User: The target is acireductone dioxygenase from Yersinia enterocolitica: MSGLTIFSDEQPEQPLWQSRDAEEIQQQLTAIGVRFERWQADRELGENPQPDAVIAAYQHEIDRLVAEKGYQSWDVISMRPDNEQREVLREKFLSEHTHGEDEVRFFVEGAGLFCLHLNSKIYQILCEKNDLLSVPADTPHWFDMGSKPNFTAIRVFDNPEGWVARFTGDKIADSYPRLD

The starting design is a 71-residue minibinder: SRRLAQLAGQLIELYRQLREAGRYNPDPEPGESEEDREKRVAAAKEHFARLMAEYREVLKQYFAQEEKDAQ

Modelled complex:
Amino acid sequence: MSGLTIFSDEQPEQPLWQSRDAEEIQQQLTAIGVRFERWQADRELGENPQPDAVIAAYQHEIDRLVAEKGYQSWDVISMRPDNEQREVLREKFLSEHTHGEDEVRFFVEGAGLFCLHLNSKIYQILCEKNDLLSVPADTPHWFDMGSKPNFTAIRVFDNPEGWVARFTGDKIADSYPRLD
Amino acid sequence: SRRLAQLAGQLIELYRQLREAGRYNPDPEPGESEEDREKRVAAAKEHFARLMAEYREVLKQYFAQEEKDAQ
């Protein structure tokens, strides 16, 4: 189901540690300041849900995050396997980047691979439905949606202003395993 | 519960106001001086921040009441 694989940022060929146990995954990520929790993504959304419908269905969850930490904006990111731009978007998100603000992602459908670069390691996190994952401010990371992406995630930010990803220019993501 | 429903009603109205307050135009309007734009944008941001603070405060009450009702 969910998974965590940890690599050295210098030796991508051999994992340092792996687990699919949610408690073990949470313990590892908490130790580095990354929130990982399993919430309930149990609302029916239909086959191709629109962003406003996803937000309405999960407003309670978004409101919990806002109450808890003062997040101020949110959106929906989704991808279907028949999207003609899927390959271009995959390559964009595979480029290592940072954000100056905290971001939380809640997967309500499907899966994706988050890779966080910190502490001289790569934390490769297979996120799936029910997973809530933080991306702390200024953490270099990338996201692999796969060659046949089929996911819906809610993103929540602690700044409503339109700052964008700052791409590091580092090709390090090319050295690590992809979803497929 | 009745209290939870009252708080939900407040949240619905505050959310509506937040969506409207977030629709301000940050770019210069025709004929608008930079000084006037700065004042307009600052006022809009302040208004949004006040609504967000109120929304968050009511949310805290809502979740506290929800927890009580679940006991």

Where do they meet?

Model: Mainly along a target helix spanning Gln59 to Lys69, with nearby Gln72 and Trp74 and a loop bearing Pro160 and Glu161. The binder's second helix makes most contacts, joined by Tyr15 from its first. All structures and effects of swaps here are computed predictions, not measurements.

User: Does the Leu59→Asp variant bind less or more avidly than the starting design?

Model: Far less avidly, by prediction. Binder Leu59, on the second helix, rests against target Asp63, Val66 and Ala67. With aspartate, no reliable pose emerges, probably because it replaces a greasy contact with a negative charge beside another acid.

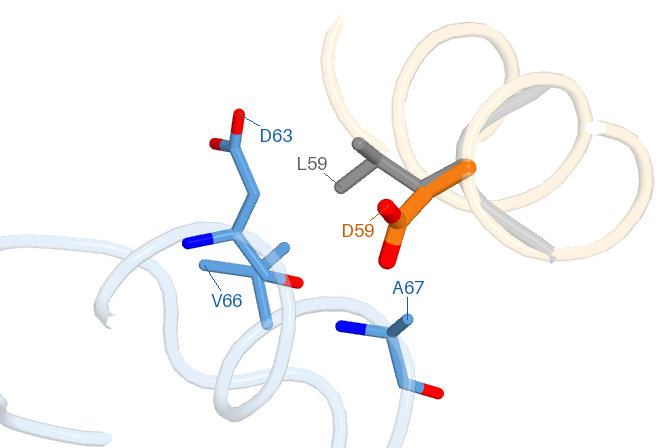
Leu59→Asp laid onto the earlier pose, with the old side chain gray, the new one orange, and target Asp63, Val66 and Ala67 blue. These views use one predicted model apiece and draw its polar contacts as dashes; the description keeps to bonds found in a majority of the models.

User: Does Phe63→Ile impair binding?

Model: Yes, predicted binding is badly impaired. The binder's Phe63, a turn further along, covers target His60, Asp63, Arg64 and Ala67. The variant cannot be placed with confidence, suggesting that a smaller, branched side chain cannot replace the broad ring.

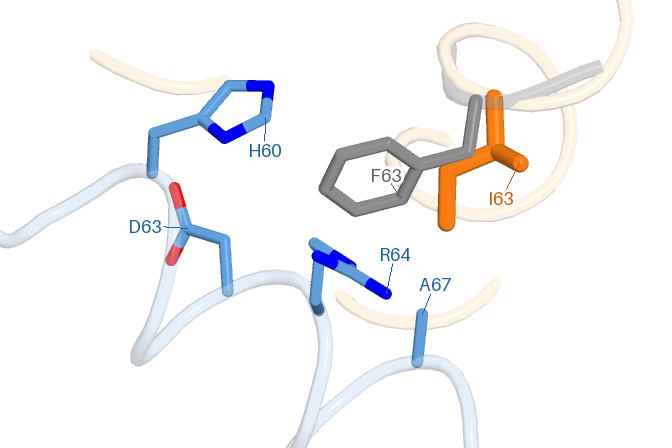
Phe63→Ile laid onto the earlier pose, beside target His60, Asp63, Arg64 and Ala67.

User: Does Tyr15→Val tighten or loosen the complex?

Model: It greatly loosens the modelled complex. Binder Tyr15 lies against target Gln59 and Trp74. Valine is probably too short to reach them, and the docking becomes uncertain.

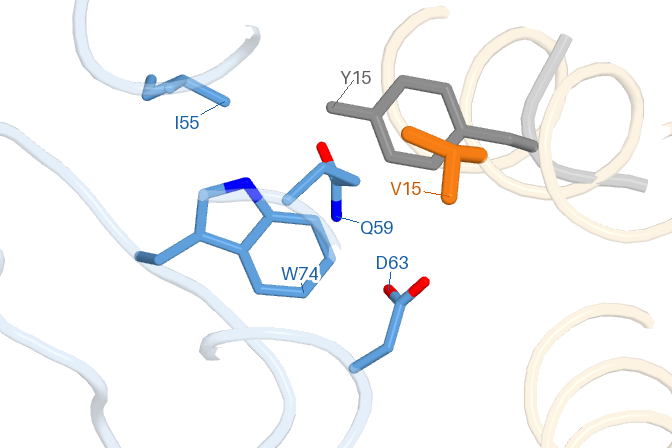
Tyr15→Val with target Ile55, Gln59, Asp63 and Trp74.

User: How would Tyr15→Arg change the interaction?

Model: It is predicted to strengthen it greatly. Arginine keeps the contact with target Gln59, gives up Trp74 and forms a salt bridge with Asp63. That pairing apparently outweighs the losses, which include a hydrogen bond from binder Arg56 to the backbone of target Ala67. This becomes the running best.

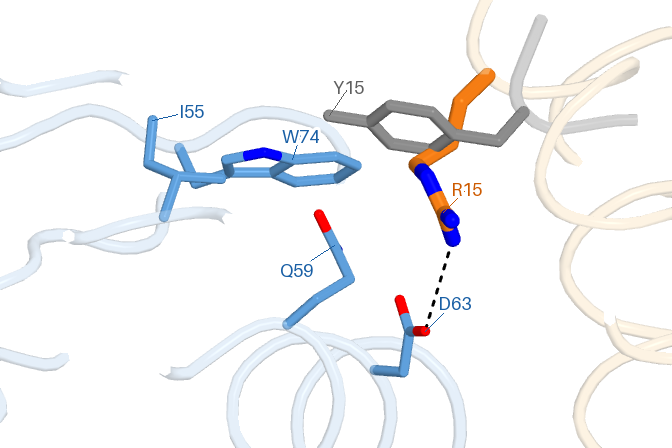
Tyr15→Arg with target Ile55, Gln59, Asp63 and Trp74.

User: How does a trial combining Arg15→Glu, Lys45→Ala and Tyr55→Phe fare against the running best?

Model: It fares far worse in the prediction. Binder Arg15 and Tyr55 both bond to target Asp63, while binder Lys45 only grazes target Glu161. Glutamate reverses a charge and phenylalanine lacks the bonding hydroxyl, which may explain why no dependable pose remains, though no single swap can be blamed.

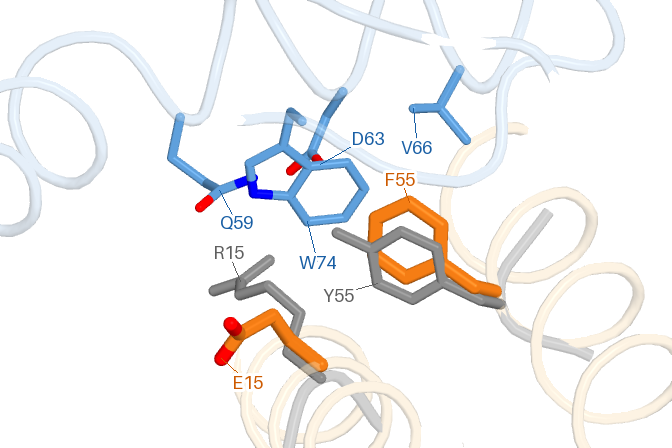
Arg15→Glu and Tyr55→Phe laid onto the earlier pose, near target Gln59, Asp63, Val66 and Trp74.

User: Do Arg15→Pro, Leu18→Met and Glu66→Ile make the binder stickier?

Model: No, it is expected to be far less sticky. Binder Leu18 has no lasting target contact, but the other swaps remove the salt bridge to target Asp63 and binder Glu66's hydrogen bond to target His60. Proline may also distort the first helix. The pose becomes uncertain, and these causes cannot be separated.

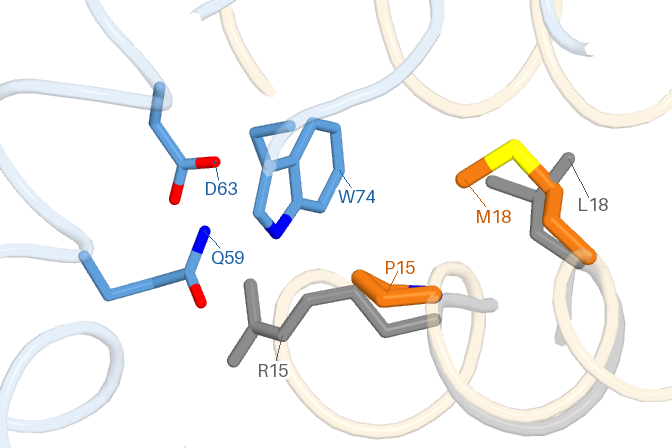
Arg15→Pro and Leu18→Met laid onto the earlier pose, near target Gln59, Asp63 and Trp74.

User: With Arg15→Pro, Arg56→Gln and Tyr62→Ile, does it bind less or more avidly?

Model: Far less avidly, as modelled. In the running best, binder Arg56 hydrogen-bonds to the backbone of target Val66 and Tyr71, and binder Tyr62 brushes target His60. Glutamine may fall short of that backbone, while proline again removes the salt bridge. Together the swaps leave no convincing placement.

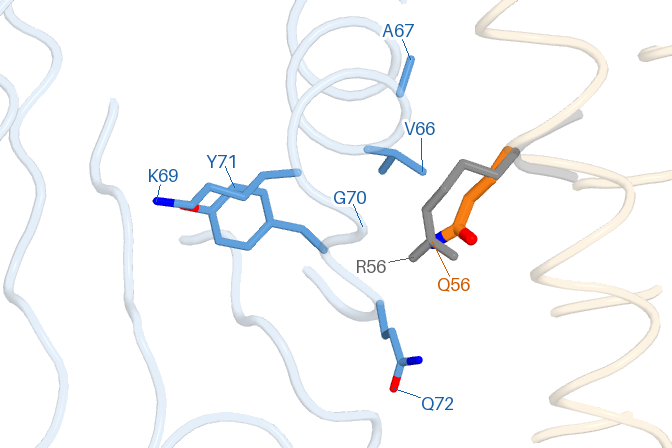
Arg56→Gln with target Val66, Ala67, Lys69, Gly70, Tyr71 and Gln72.

User: Does Glu46→Ala impair binding?

Model: No, predicted binding is left about intact. Neither side chain at this second-helix position touches the target consistently, which probably explains the tolerance. The running best keeps Glu46.

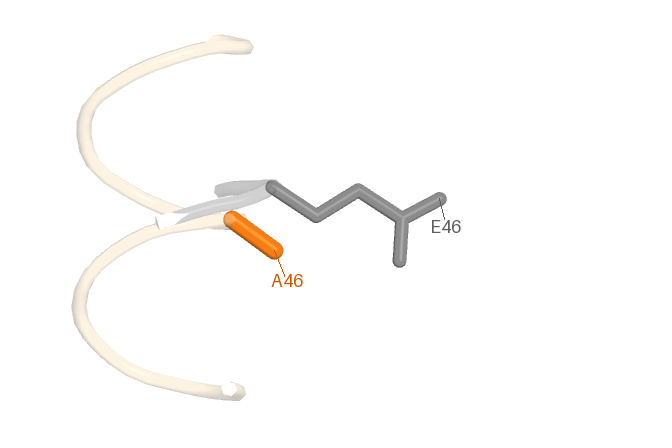
Glu46→Ala, with no target residue close enough to draw.

User: Do Leu59→Phe, Tyr62→Phe and Phe63→Leu tighten or loosen the complex?

Model: They sharply loosen the computed complex. Binder Leu59 and Phe63 sit together on the target helix around Asp63 and Ala67, with binder Tyr62 at the margin. The replacements are all hydrophobic, yet yield no trustworthy pose. Shape therefore seems to matter, although each swap's share is unknown.

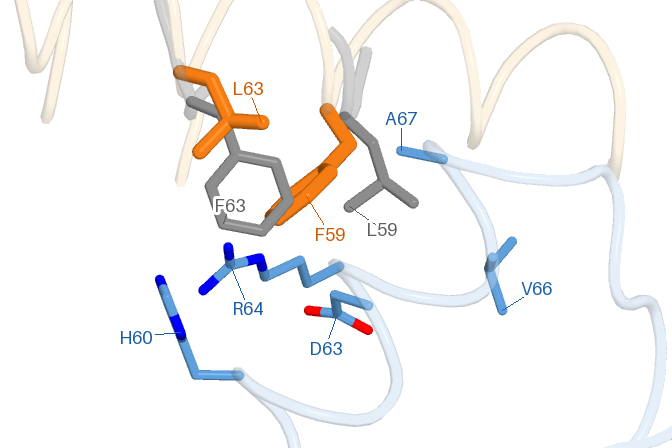
Leu59→Phe and Phe63→Leu with target His60, Asp63, Arg64, Val66 and Ala67.

User: How would Arg15→Lys change the interaction?

Model: It would weaken it, according to the prediction. Lysine stays positive but loses the salt bridge to target Asp63 and only skims Gln59. Binder Leu59 also loses contact with target Ala67, though binder Arg56 gains contacts with target Ala67 and Glu68. Charge alone seems insufficient: arginine's reach and forked tip probably matter.

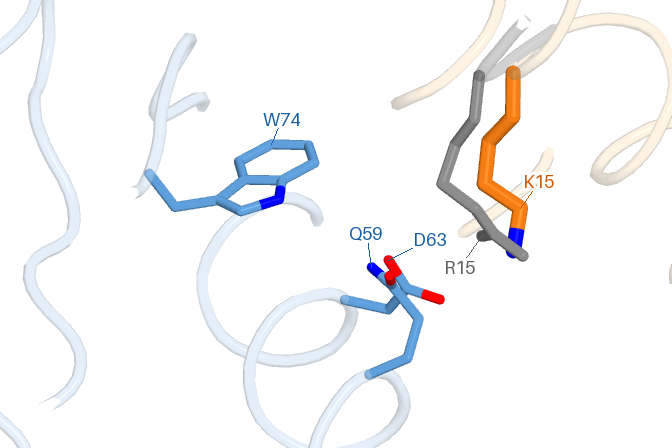
Arg15→Lys with target Gln59, Asp63 and Trp74.

User: How does Gly22→Ile fare against the running best?

Model: It fares better in the model. Binder Gly22, on the first helix, makes no steady contact, whereas isoleucine reaches target Pro160. Covering that nonpolar ring plausibly supplies the gain. Ile22 joins Arg15 in the running best.

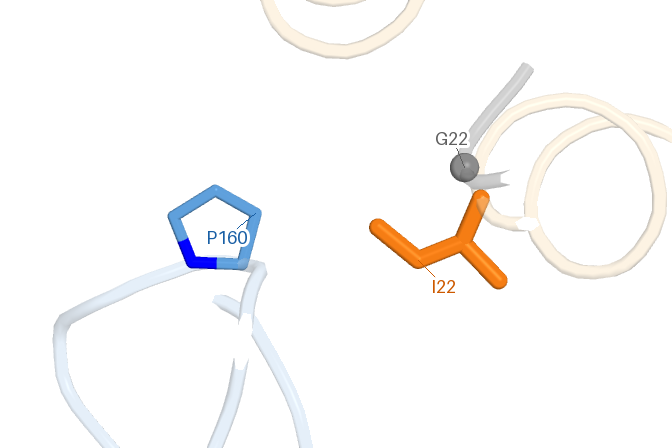
Gly22→Ile with target Pro160.

User: Does Leu59→Asp make this updated binder stickier?

Model: No, it is again predicted to be far less sticky. Binder Leu59 still nestles against target Asp63, Val66 and Ala67, and aspartate leaves no credible pose. The added contact at target Pro160 apparently cannot compensate.

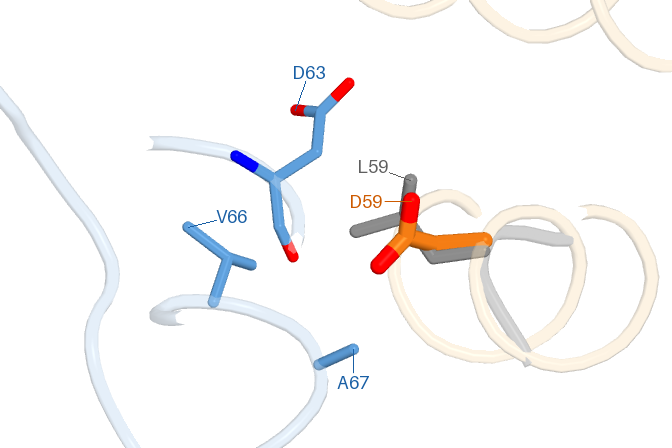
Leu59→Asp laid onto the earlier pose, beside target Asp63, Val66 and Ala67.

User: With Leu11→Ala, Lys45→Arg and Val58→Ile, does it bind less or more avidly?

Model: More avidly, by prediction. Where binder Lys45 only grazes target Glu161 in the running best, Arg45 forms a salt bridge, and Tyr24 in the binder's loop gains a hydrogen bond to the same glutamate. Binder Arg56 trades a backbone bond at target Tyr71 for one at Ala67. Binder positions 11 and 58 make no steady contact before or after, so Arg45 is a plausible contributor, but this trial does not isolate it. All three swaps are carried forward.

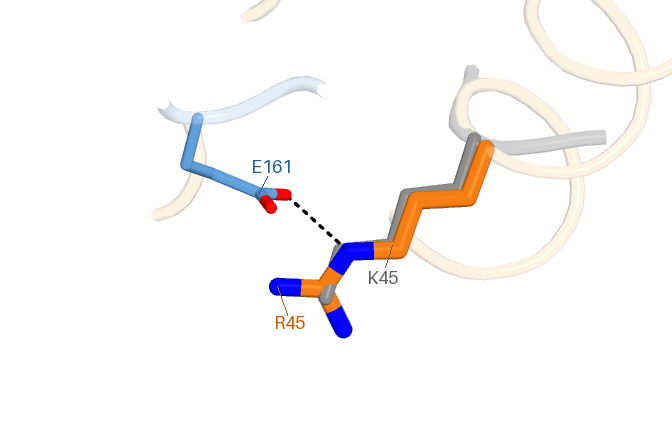
Lys45→Arg with target Glu161.

User: Do Ile22→Val, Leu59→Gly and Glu66→Ile impair binding?

Model: Yes, modelled binding is severely impaired. The swaps shorten the side chain on target Pro160, strip away the leucine lying on the target helix, and remove the hydrogen bond to target His60. Glycine may also destabilize the binder's second helix. Any of these could contribute to the lack of a reliable pose.

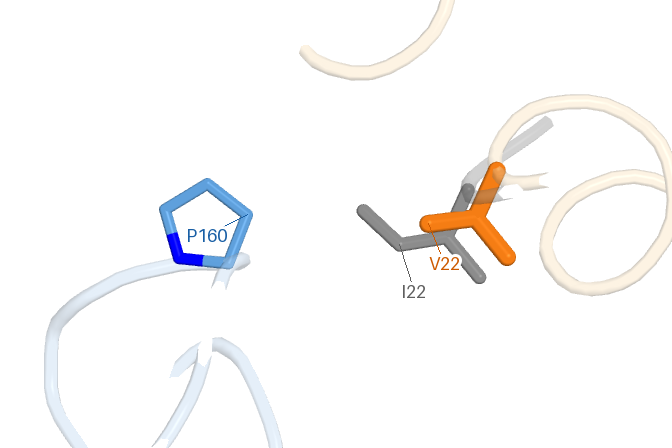
Ile22→Val laid onto the earlier pose, beside target Pro160.

User: Does Arg15→Asn tighten or loosen the complex?

Model: It loosens the predicted complex. Short, neutral asparagine loses the salt bridge to target Asp63 and only brushes Gln59 and Trp74. Binder Arg56 gains backbone bonds to target Lys69 and Tyr71 while losing the one to Ala67, which apparently does not make up the difference. Arg15 stays.

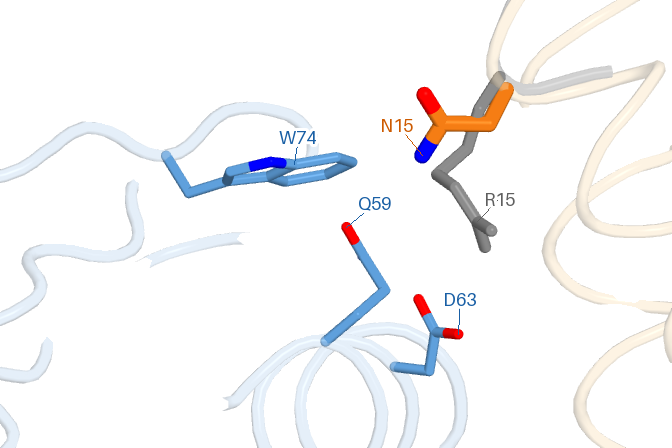
Arg15→Asn with target Gln59, Asp63 and Trp74.

User: Which design is best overall?

Model: The one carrying Leu11→Ala, Tyr15→Arg, Gly22→Ile, Lys45→Arg and Val58→Ile. It is predicted to bind far better than the start, with a confidently modelled interface: SRRLAQLAGQAIELRRQLREAIRYNPDPEPGESEEDREKRVAAAREHFARLMAEYREILKQYFAQEEKDAQ

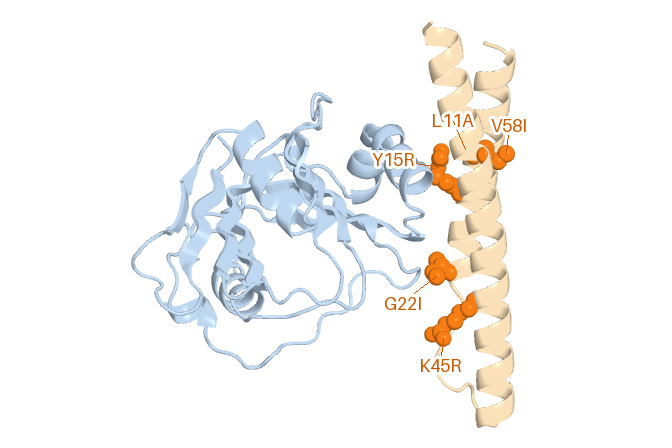
The final complex, with the target pale blue, the binder pale orange and side chains that differ from the start as orange spheres.

User: What does this target want from a binder?

Model: The predictions favor a closely fitted hydrophobic centre, with binder Leu59 and Phe63 on the target helix, surrounded by polar partners. Target Asp63 pairs with binder Arg15 and the hydroxyl of binder Tyr55. Binder Arg56 bonds to the target's backbone and binder Glu66 to target His60, though binder positions 55, 56 and 66 are only changed alongside other swaps.

At the target's loop, the predictions favor nonpolar cover for Pro160, from binder Ile22 and Phe48. They also appear to favor partners for target Glu161, here binder Arg45 and Tyr24. Binder Met52 rests on target Gln72 but, like Phe48, is never varied.

They argue against an acid at binder position 59, a smaller branched residue at 63, or reshuffling that hydrophobic patch. At binder position 15 they favor arginine over every alternative tried, even lysine with its matching charge.